Q: A loop phenylalanine stands out on this target, a ferredoxin from Pseudomonadota, with nanobody side chains gathered around its ring. What else makes up the interface?

The target is: MYIILTSKSDEYDARPDNGISPVETYAYYFYGKKKADFTIAEVAADGSRVSIVECGDNGQTNSVPIKFFEKFATVEEARQELKQLVTFGTIDTRLEKVAATTS

The starting nanobody is: EVQLLESGGGEVQPGGSLRLSCAASGYIFRTSSMSWYRQAPGKQREWVSEIDFLFNALYAESVKGRFTISRDNAKNTLYLQMSSLRAEDTAVYYCAKRTPGRTDPSDFHWGQGTLVTVKP

The two are predicted to dock like this:
């Protein structure tokens, strides 16, 4: 099963635990400015969690179980969901696939 | 177990204002697009407004300049501020959450609705 991790520039970063493996990452641009990253990730383990790390003075981290994430059977279904974002009215948005380099 | 609960409906005179709320649970609210729809008696449900995770808003032409969609991610609540209300705004108002991979509104998650009546 696959989920989509959302990190919003200057607000929060979604960080998966060991049971969640990133597959593809897309940079989201709004009127030429990067506003977010979307990562399609594979969930390998039941009970996996995603840490939402808040930016700024608080620096708080919230652990969220995967049951609150929308799940996709295939990477292609997750890609189609991301493509809906670029059809948000006539607003100038685009997705740019980030090079598939992971450490 | 997505749950959506609208509130804030009521009777108002023409030109009046009303704020609707939609309390959301069972999903990651702050990363979801949320919409308002309405259904007048004898008519099909129609799209009113949508707000995305970046707070970008879209409006139906019939409500532009009079309605404002907003969200409070800390409270998991969607709002619709309605101003300059007219008789044709009388309807049951629904908040909606898209089902991923679906574009057909019949596949969305819906609240039970809140009635707005603009008296003639």
């Amino acid at each position: 099963m696959y989920i989509i991790l959302t990190s919003k520039s200057d607000e929060y970063d979604a960080r998966p635990d060991n049971g969640i493996s990133p597959v593809e990452t897309y940079a989201y641009y709004f009127y030429g400015k990067k506003k977010a990253d979307f990562t399609i990730a594979e969930v390998a383990a039941d009970g996996s969690r995603v840490s939402i790390v808040e930016c700024g003075d608080n620096g708080q981290t919230n652990s969220v179980p995967i049951k609150f994430f929308e799940k996709f059977a295939t990477v292609e279904e997750a890609r189609q969901e991301l493509k809906q974002l670029v059809t948000f009215g006539t607003i100038d948005t685009r997705l740019e696939k980030v090079a598939a380099t992971t450490s | 177990e997505v749950q959506l609960l609208e509130s804030g409906g009521g009777e108002v005179q023409p030109g009046g204002s009303l704020r609707l709320s939609c309390a959301a649970s069972g999903y990651i609210f702050r990363t979801s697009s949320m919409s308002w729809y309405r259904q007048a008696p004898g008519k099909q449900r129609e799209w009113v407004s949508e707000i995305d995770f970046l707070f970008n808003a879209l409006y139906a032409e019939s409500v532009k300049g009079r309605f404002t969609i907003s969200r409070d991610n800390a409270k998991n609540t969607l709002y619709l501020q309605m101003s300059s209300l007219r008789a044709e705004d009388t309807a049951v108002y629904y908040c909606a959450k898209r089902t991923p991979g679906r574009t057909d509104p019949s596949d969305f998650h819906w609240g039970q609705g809140t009635l707005v009546t603009v008296k003639p």

A: That ring is target F88, met by the binder's CDR2 loop. CDR1 lies against target Y12, F68 and F69, while CDR3 pairs with target E70 and E81. Numbering is sequential along each chain, with no antibody scheme. All structures and binding effects here are computed, and none is measured. Each trial is compared with the baseline, the best design so far.

Q: How does S32K, in CDR1, fare?

A: It ranks far worse. Binder S32 has no steady partner, and with lysine there the nanobody cannot be placed reliably on the target. No lost serine contact explains the result.

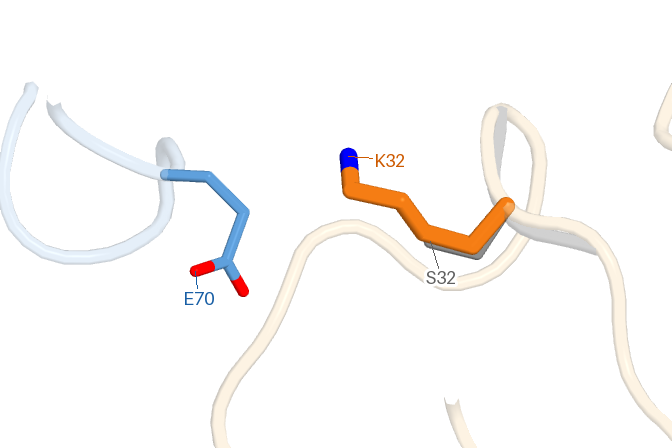
S32K overlaid on the baseline pose near target E70, with the old side chain gray, the new one orange and the target blue. The close-ups each come from a single predicted structure, whose polar contacts are dashed; a bond that most other predictions lack is treated as absent in the text.

Q: What about I28M+R30K, in the same loop?

A: A large predicted loss. Binder I28 rests on target F68 and F69, with a backbone hydrogen bond to F68, while binder R30 lies against target Y12 and forms a salt bridge with E54. The substitutions preserve hydrophobicity and charge, yet the binding mode becomes uncertain, so shape may matter.

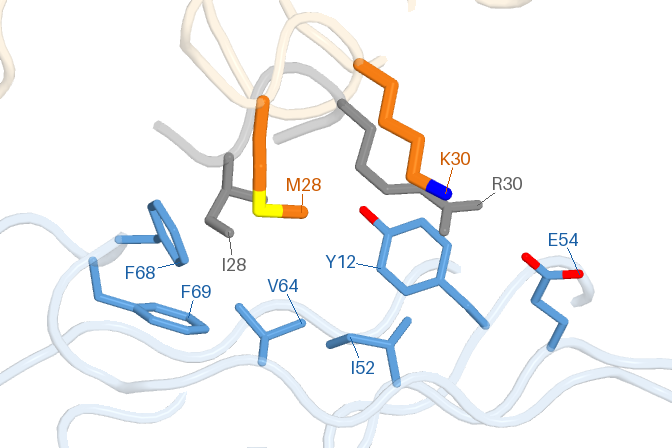
I28M+R30K with target Y12, E54, F68 and F69.

Q: And R98Y+G101K, in CDR3?

A: That pair ranks far worse, with no dependable placement. Binder R98 pairs with target E81 and leans on Q84, while binder G101 only grazes E81. Tyrosine cannot make that salt bridge, and the added lysine apparently does not compensate.

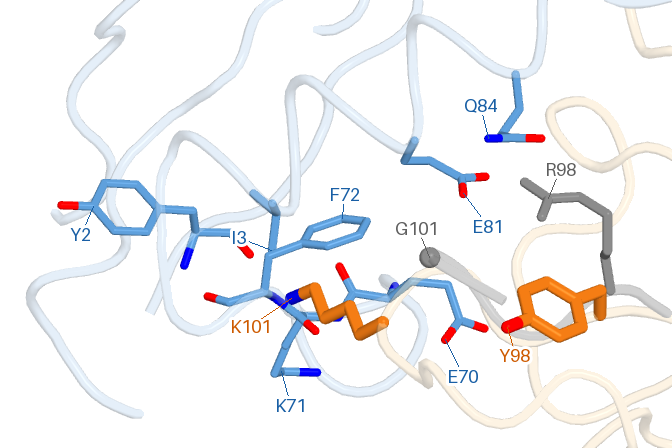
R98Y+G101K overlaid on the baseline pose near target E70, E81 and Q84.

Q: What comes of I28W+P100H, spanning CDR1 and CDR3?

A: It ranks worse, and its contacts are uncertain. Tryptophan adds bulk where isoleucine meets target F68 and F69. Histidine replaces a compact, rigid proline seated against target E70, F72 and E81. Either could disturb the fit.

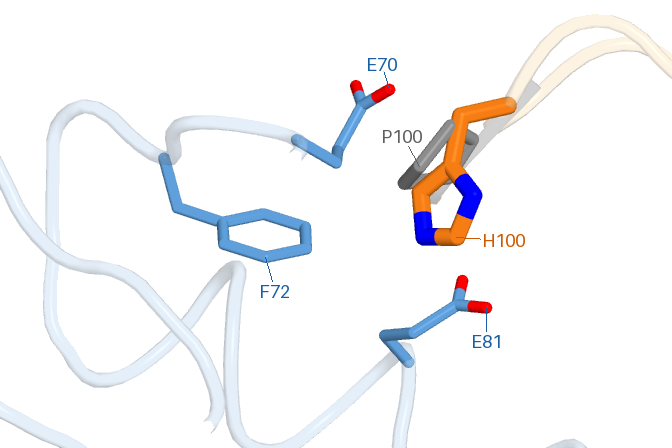
P100H with target E70, F72 and E81.

Q: How does F53M, in CDR2, do?

A: This single substitution brings a large predicted loss. Binder F53 nestles among target strand residues T6, Y28, A36 and F38, and its backbone hydrogen-bonds to K8. No clear pose emerges with methionine, which is hydrophobic but probably cannot fill that space as a flat, rigid ring does.

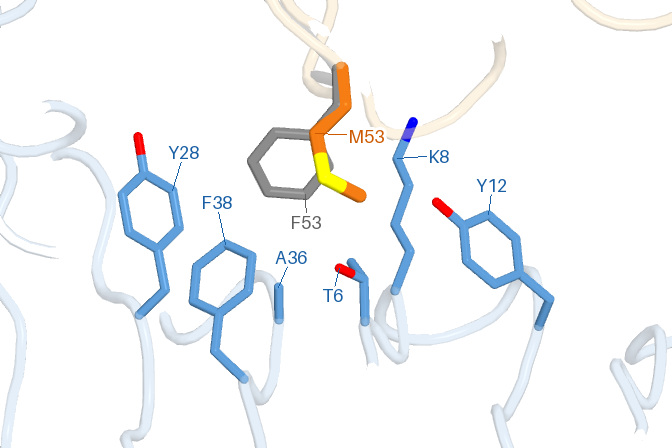
F53M overlaid on the baseline pose among target T6, Y28, A36 and F38.

Q: What happens with R30F, in CDR1?

A: It ranks far worse, leaving the complex ill defined. Phenylalanine might still lie against target Y12, but it has no charge to offer E54. Losing that salt bridge is a plausible cause.

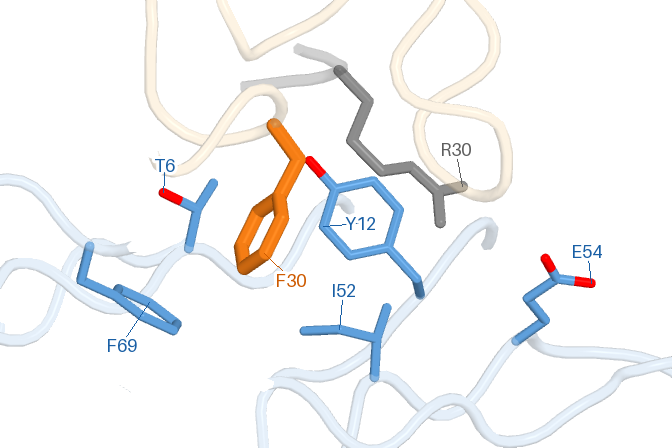
R30F with target Y12, I52 and E54.

Q: And G26M+N56F, across CDR1 and CDR2?

A: The predicted loss is large, with no trustworthy pose. Binder G26 brushes target F68, and binder N56 sits against target F30 and F88. A new ring might seem to suit those aromatic neighbours, but both substitutions add bulk, and their effects cannot be separated.

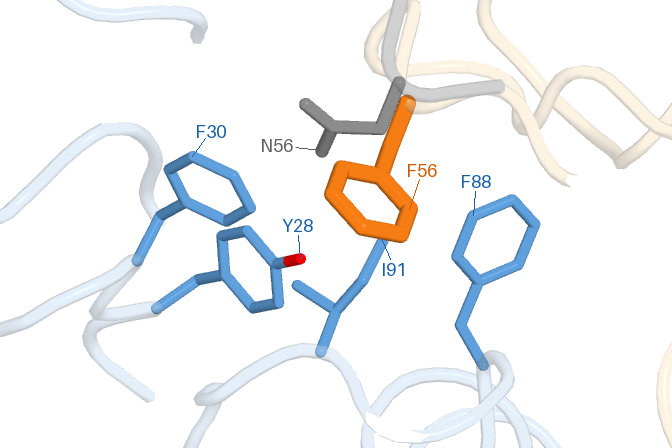
N56F overlaid on the baseline pose near target Y28, F30, F88 and I91.

Q: What about G26M+R30K, both in CDR1?

A: This also ranks far worse and cannot be positioned with confidence. Methionine removes glycine's backbone freedom beside target F68. Lysine lacks arginine's flat guanidinium group, which may suit target Y12 and E54. Each substitution now appears in two losing pairs, but neither is isolated.

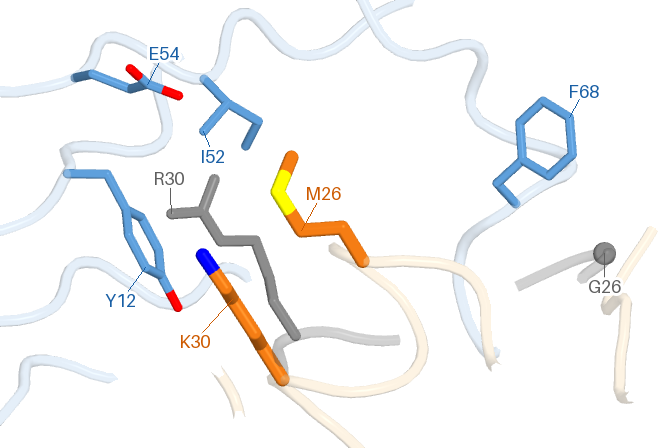
G26M+R30K with target Y12, E54 and F68.

Q: How does I28F+E50Q, in CDR1 and CDR2, compare?

A: It ranks worse. Phenylalanine enlarges the side chain facing target F68 and F69, while glutamine neutralizes binder E50, which lies against target F88. The variant's geometry is too uncertain to show which matters.

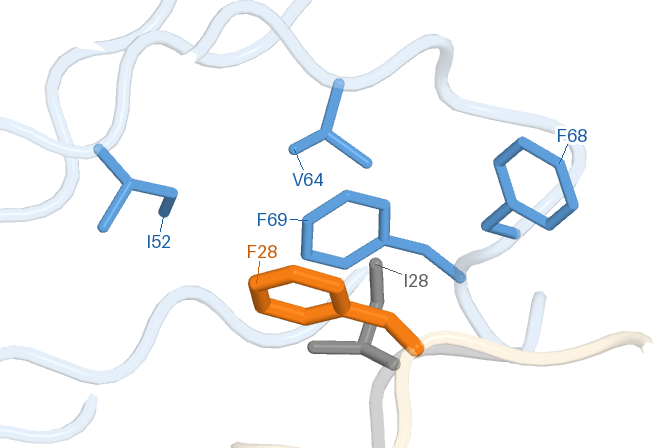
I28F with target I52, V64, F68 and F69.

Q: And I28L+S33N, within CDR1?

A: A predicted gain, making this the baseline. Binder L28 still rests on target F68 and F69, though the backbone hydrogen bond is gone. Binder S33 has no steady contact, whereas N33 hydrogen-bonds to the backbone of target L85, in a helix. The amide's longer reach may help, as may leucine's different branching, so the credit belongs to the pair.

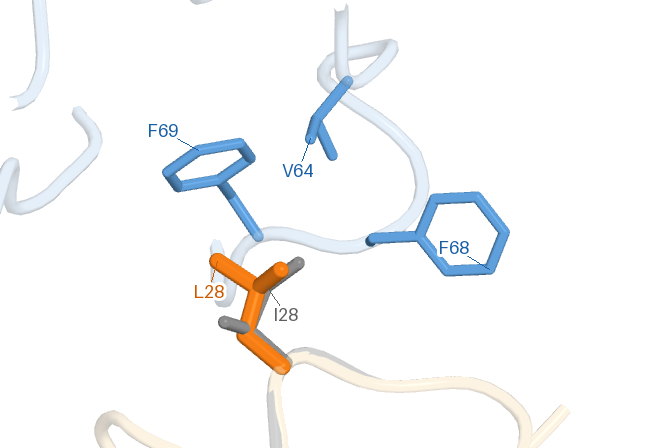
I28L with target V64, F68 and F69.

Q: What does T31W+D52V, in CDR1 and CDR2, do to that baseline?

A: It ranks far worse, with no settled binding mode. Binder T31 fits against target T6 and Y12, where tryptophan may be too large. Binder D52 touches target F88, and although valine is more hydrophobic, it removes a polar group that could support the loop.

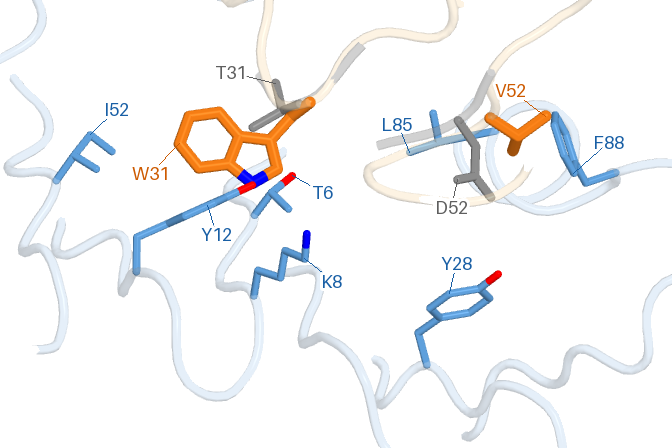
T31W+D52V overlaid on the baseline pose near target T6, Y12 and F88.

Q: How does S32K fare with binder L28 and N33 in place?

A: Here it ranks better and joins the baseline. Where serine has no lasting contact, binder K32 forms a salt bridge with target E70, a loop residue that also pairs with binder K97. The same substitution is a large predicted loss in the starting design, so its value depends on I28L+S33N. Perhaps that pair positions CDR1 so the lysine fits.

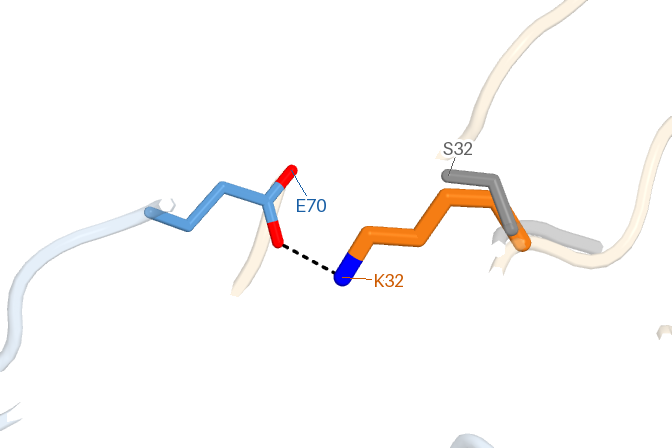
S32K with target E70.

Q: What about L54W, in CDR2?

A: A large predicted loss. Binder L54 is tucked among target K8, Y28, F30 and K35, whose rings and lysine stems can cradle a medium aliphatic group. Tryptophan yields no reliable arrangement, probably because it overfills the space.

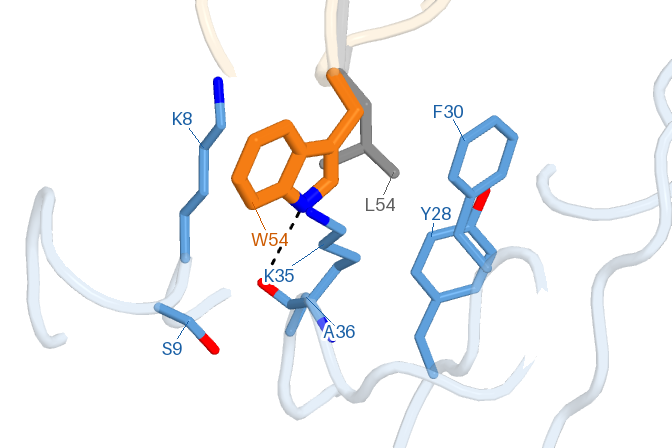
L54W with target K8, Y28, F30 and K35.

Q: And L28T+P100I, in CDR1 and CDR3?

A: It ranks far worse, and its placement is unresolved. Threonine offers target F68 and F69 a smaller, more polar surface than leucine does. Isoleucine removes proline's backbone constraint beside target E70, F72 and E81. Both may contribute.

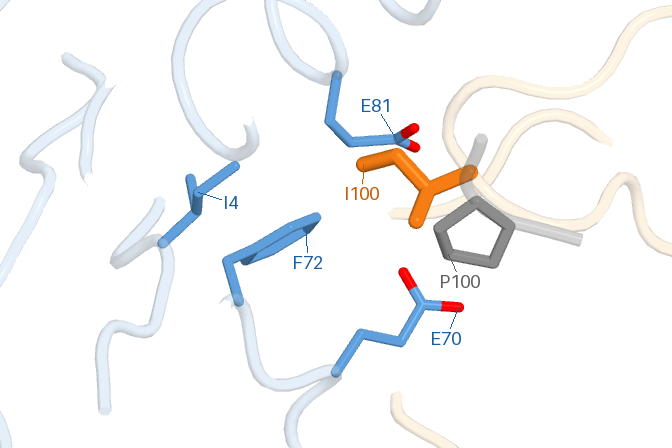
P100I overlaid on the baseline pose near target E70, F72 and E81.

Q: What is the result of G26L+L28V, in CDR1?

A: The pair ranks far worse. Binder L26 loses even glycine's faint touch on target F68, and binder V28 only skims that ring, where leucine engages both F68 and F69. Valine seems too short, though replacing the glycine could also shift the loop.

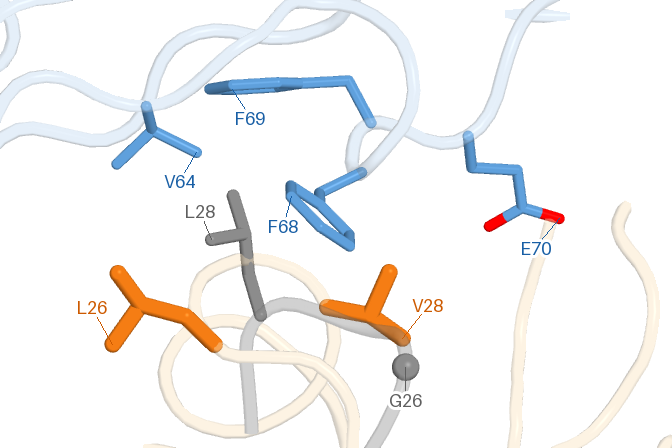
G26L+L28V with target V64, F68, F69 and E70.

Q: How about R30I+D52N, in CDR1 and CDR2?

A: A predicted loss. Binder I30 stays against target Y12 and adds a backbone hydrogen bond to it, and binder N52 still meets target F88. But the salt bridge to target E54 disappears, which may be part of the cost. Elsewhere, binder L28 loses its packing with target F68, and binder R98 a hydrogen bond to target Q84.

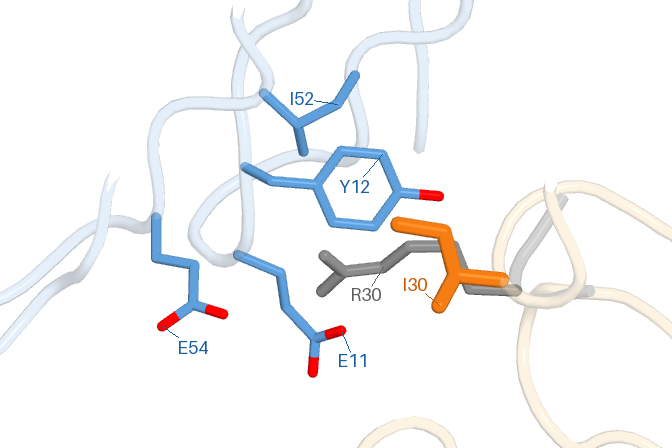
R30I with target E11, Y12, I52 and E54.

Q: And F55G+A57G, in CDR2?

A: It ranks better and becomes the baseline. Binder F55 only grazes target K8, and G55 has no steady partner, while binder position 57 brushes target F88 either way. Binder F53 loses its backbone bond to target K8, and binder L58 its contact with target G89. The contacts do not explain the predicted gain, though glycines may let the loop relax.

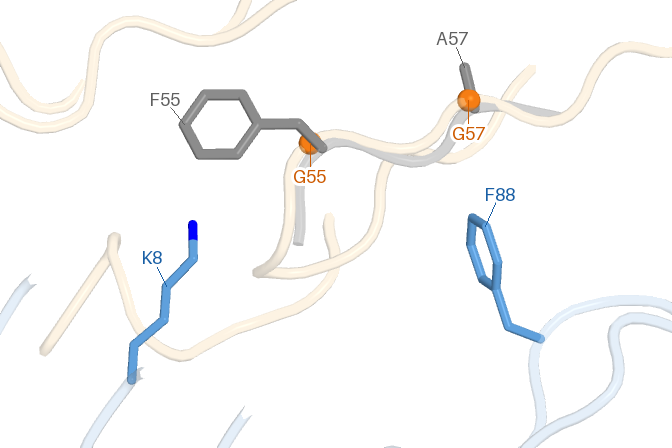
F55G+A57G with target K8 and F88.

Q: Which design ranks best overall?

A: The one carrying I28L+S32K+S33N+F55G+A57G. It ranks far better than the start, and its interface is predicted with confidence.

Its sequence is: EVQLLESGGGEVQPGGSLRLSCAASGYLFRTKNMSWYRQAPGKQREWVSEIDFLGNGLYAESVKGRFTISRDNAKNTLYLQMSSLRAEDTAVYYCAKRTPGRTDPSDFHWGQGTLVTVKP

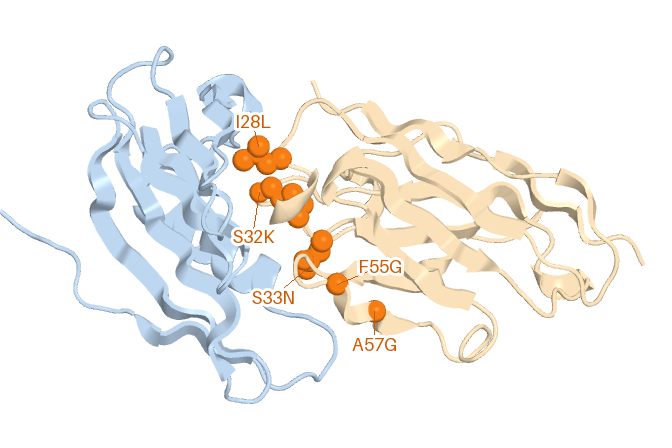
The final complex, with the target pale blue, the binder pale orange and side chains that differ from the start as orange spheres.

Q: So what does this target want from a binder?

A: The predictions favor closely sized hydrophobic side chains against its aromatic patches. Binder F53 supplies a ring for target Y28, A36, F38 and L85, and binder L54 a medium aliphatic group for target Y28 and F30. Single substitutions support both choices. Paired trials point less directly to binder L28 against target F68 and F69, and binder P100 against target F72. Binder E50, D52 and L58 surround target F88.

They also favor positive charges facing the target's glutamates: binder R30 for E54, K97 for E70 and R98 for E81. Binder K32 adds to the pairing with E70, but is a predicted gain only alongside L28 and N33, whose amide reaches the target backbone at L85. Glycines are favored together at binder positions 55 and 57, which contribute little contact.

The changes to avoid, on these predictions, are removing those positive charges, trading the binder's F53 ring for a flexible chain and putting tryptophan at binder position 54. Variants with added bulk at binder positions 26, 31 or 56, or an aromatic or shorter residue at 28, also rank worse, though always with a second substitution that may share the blame.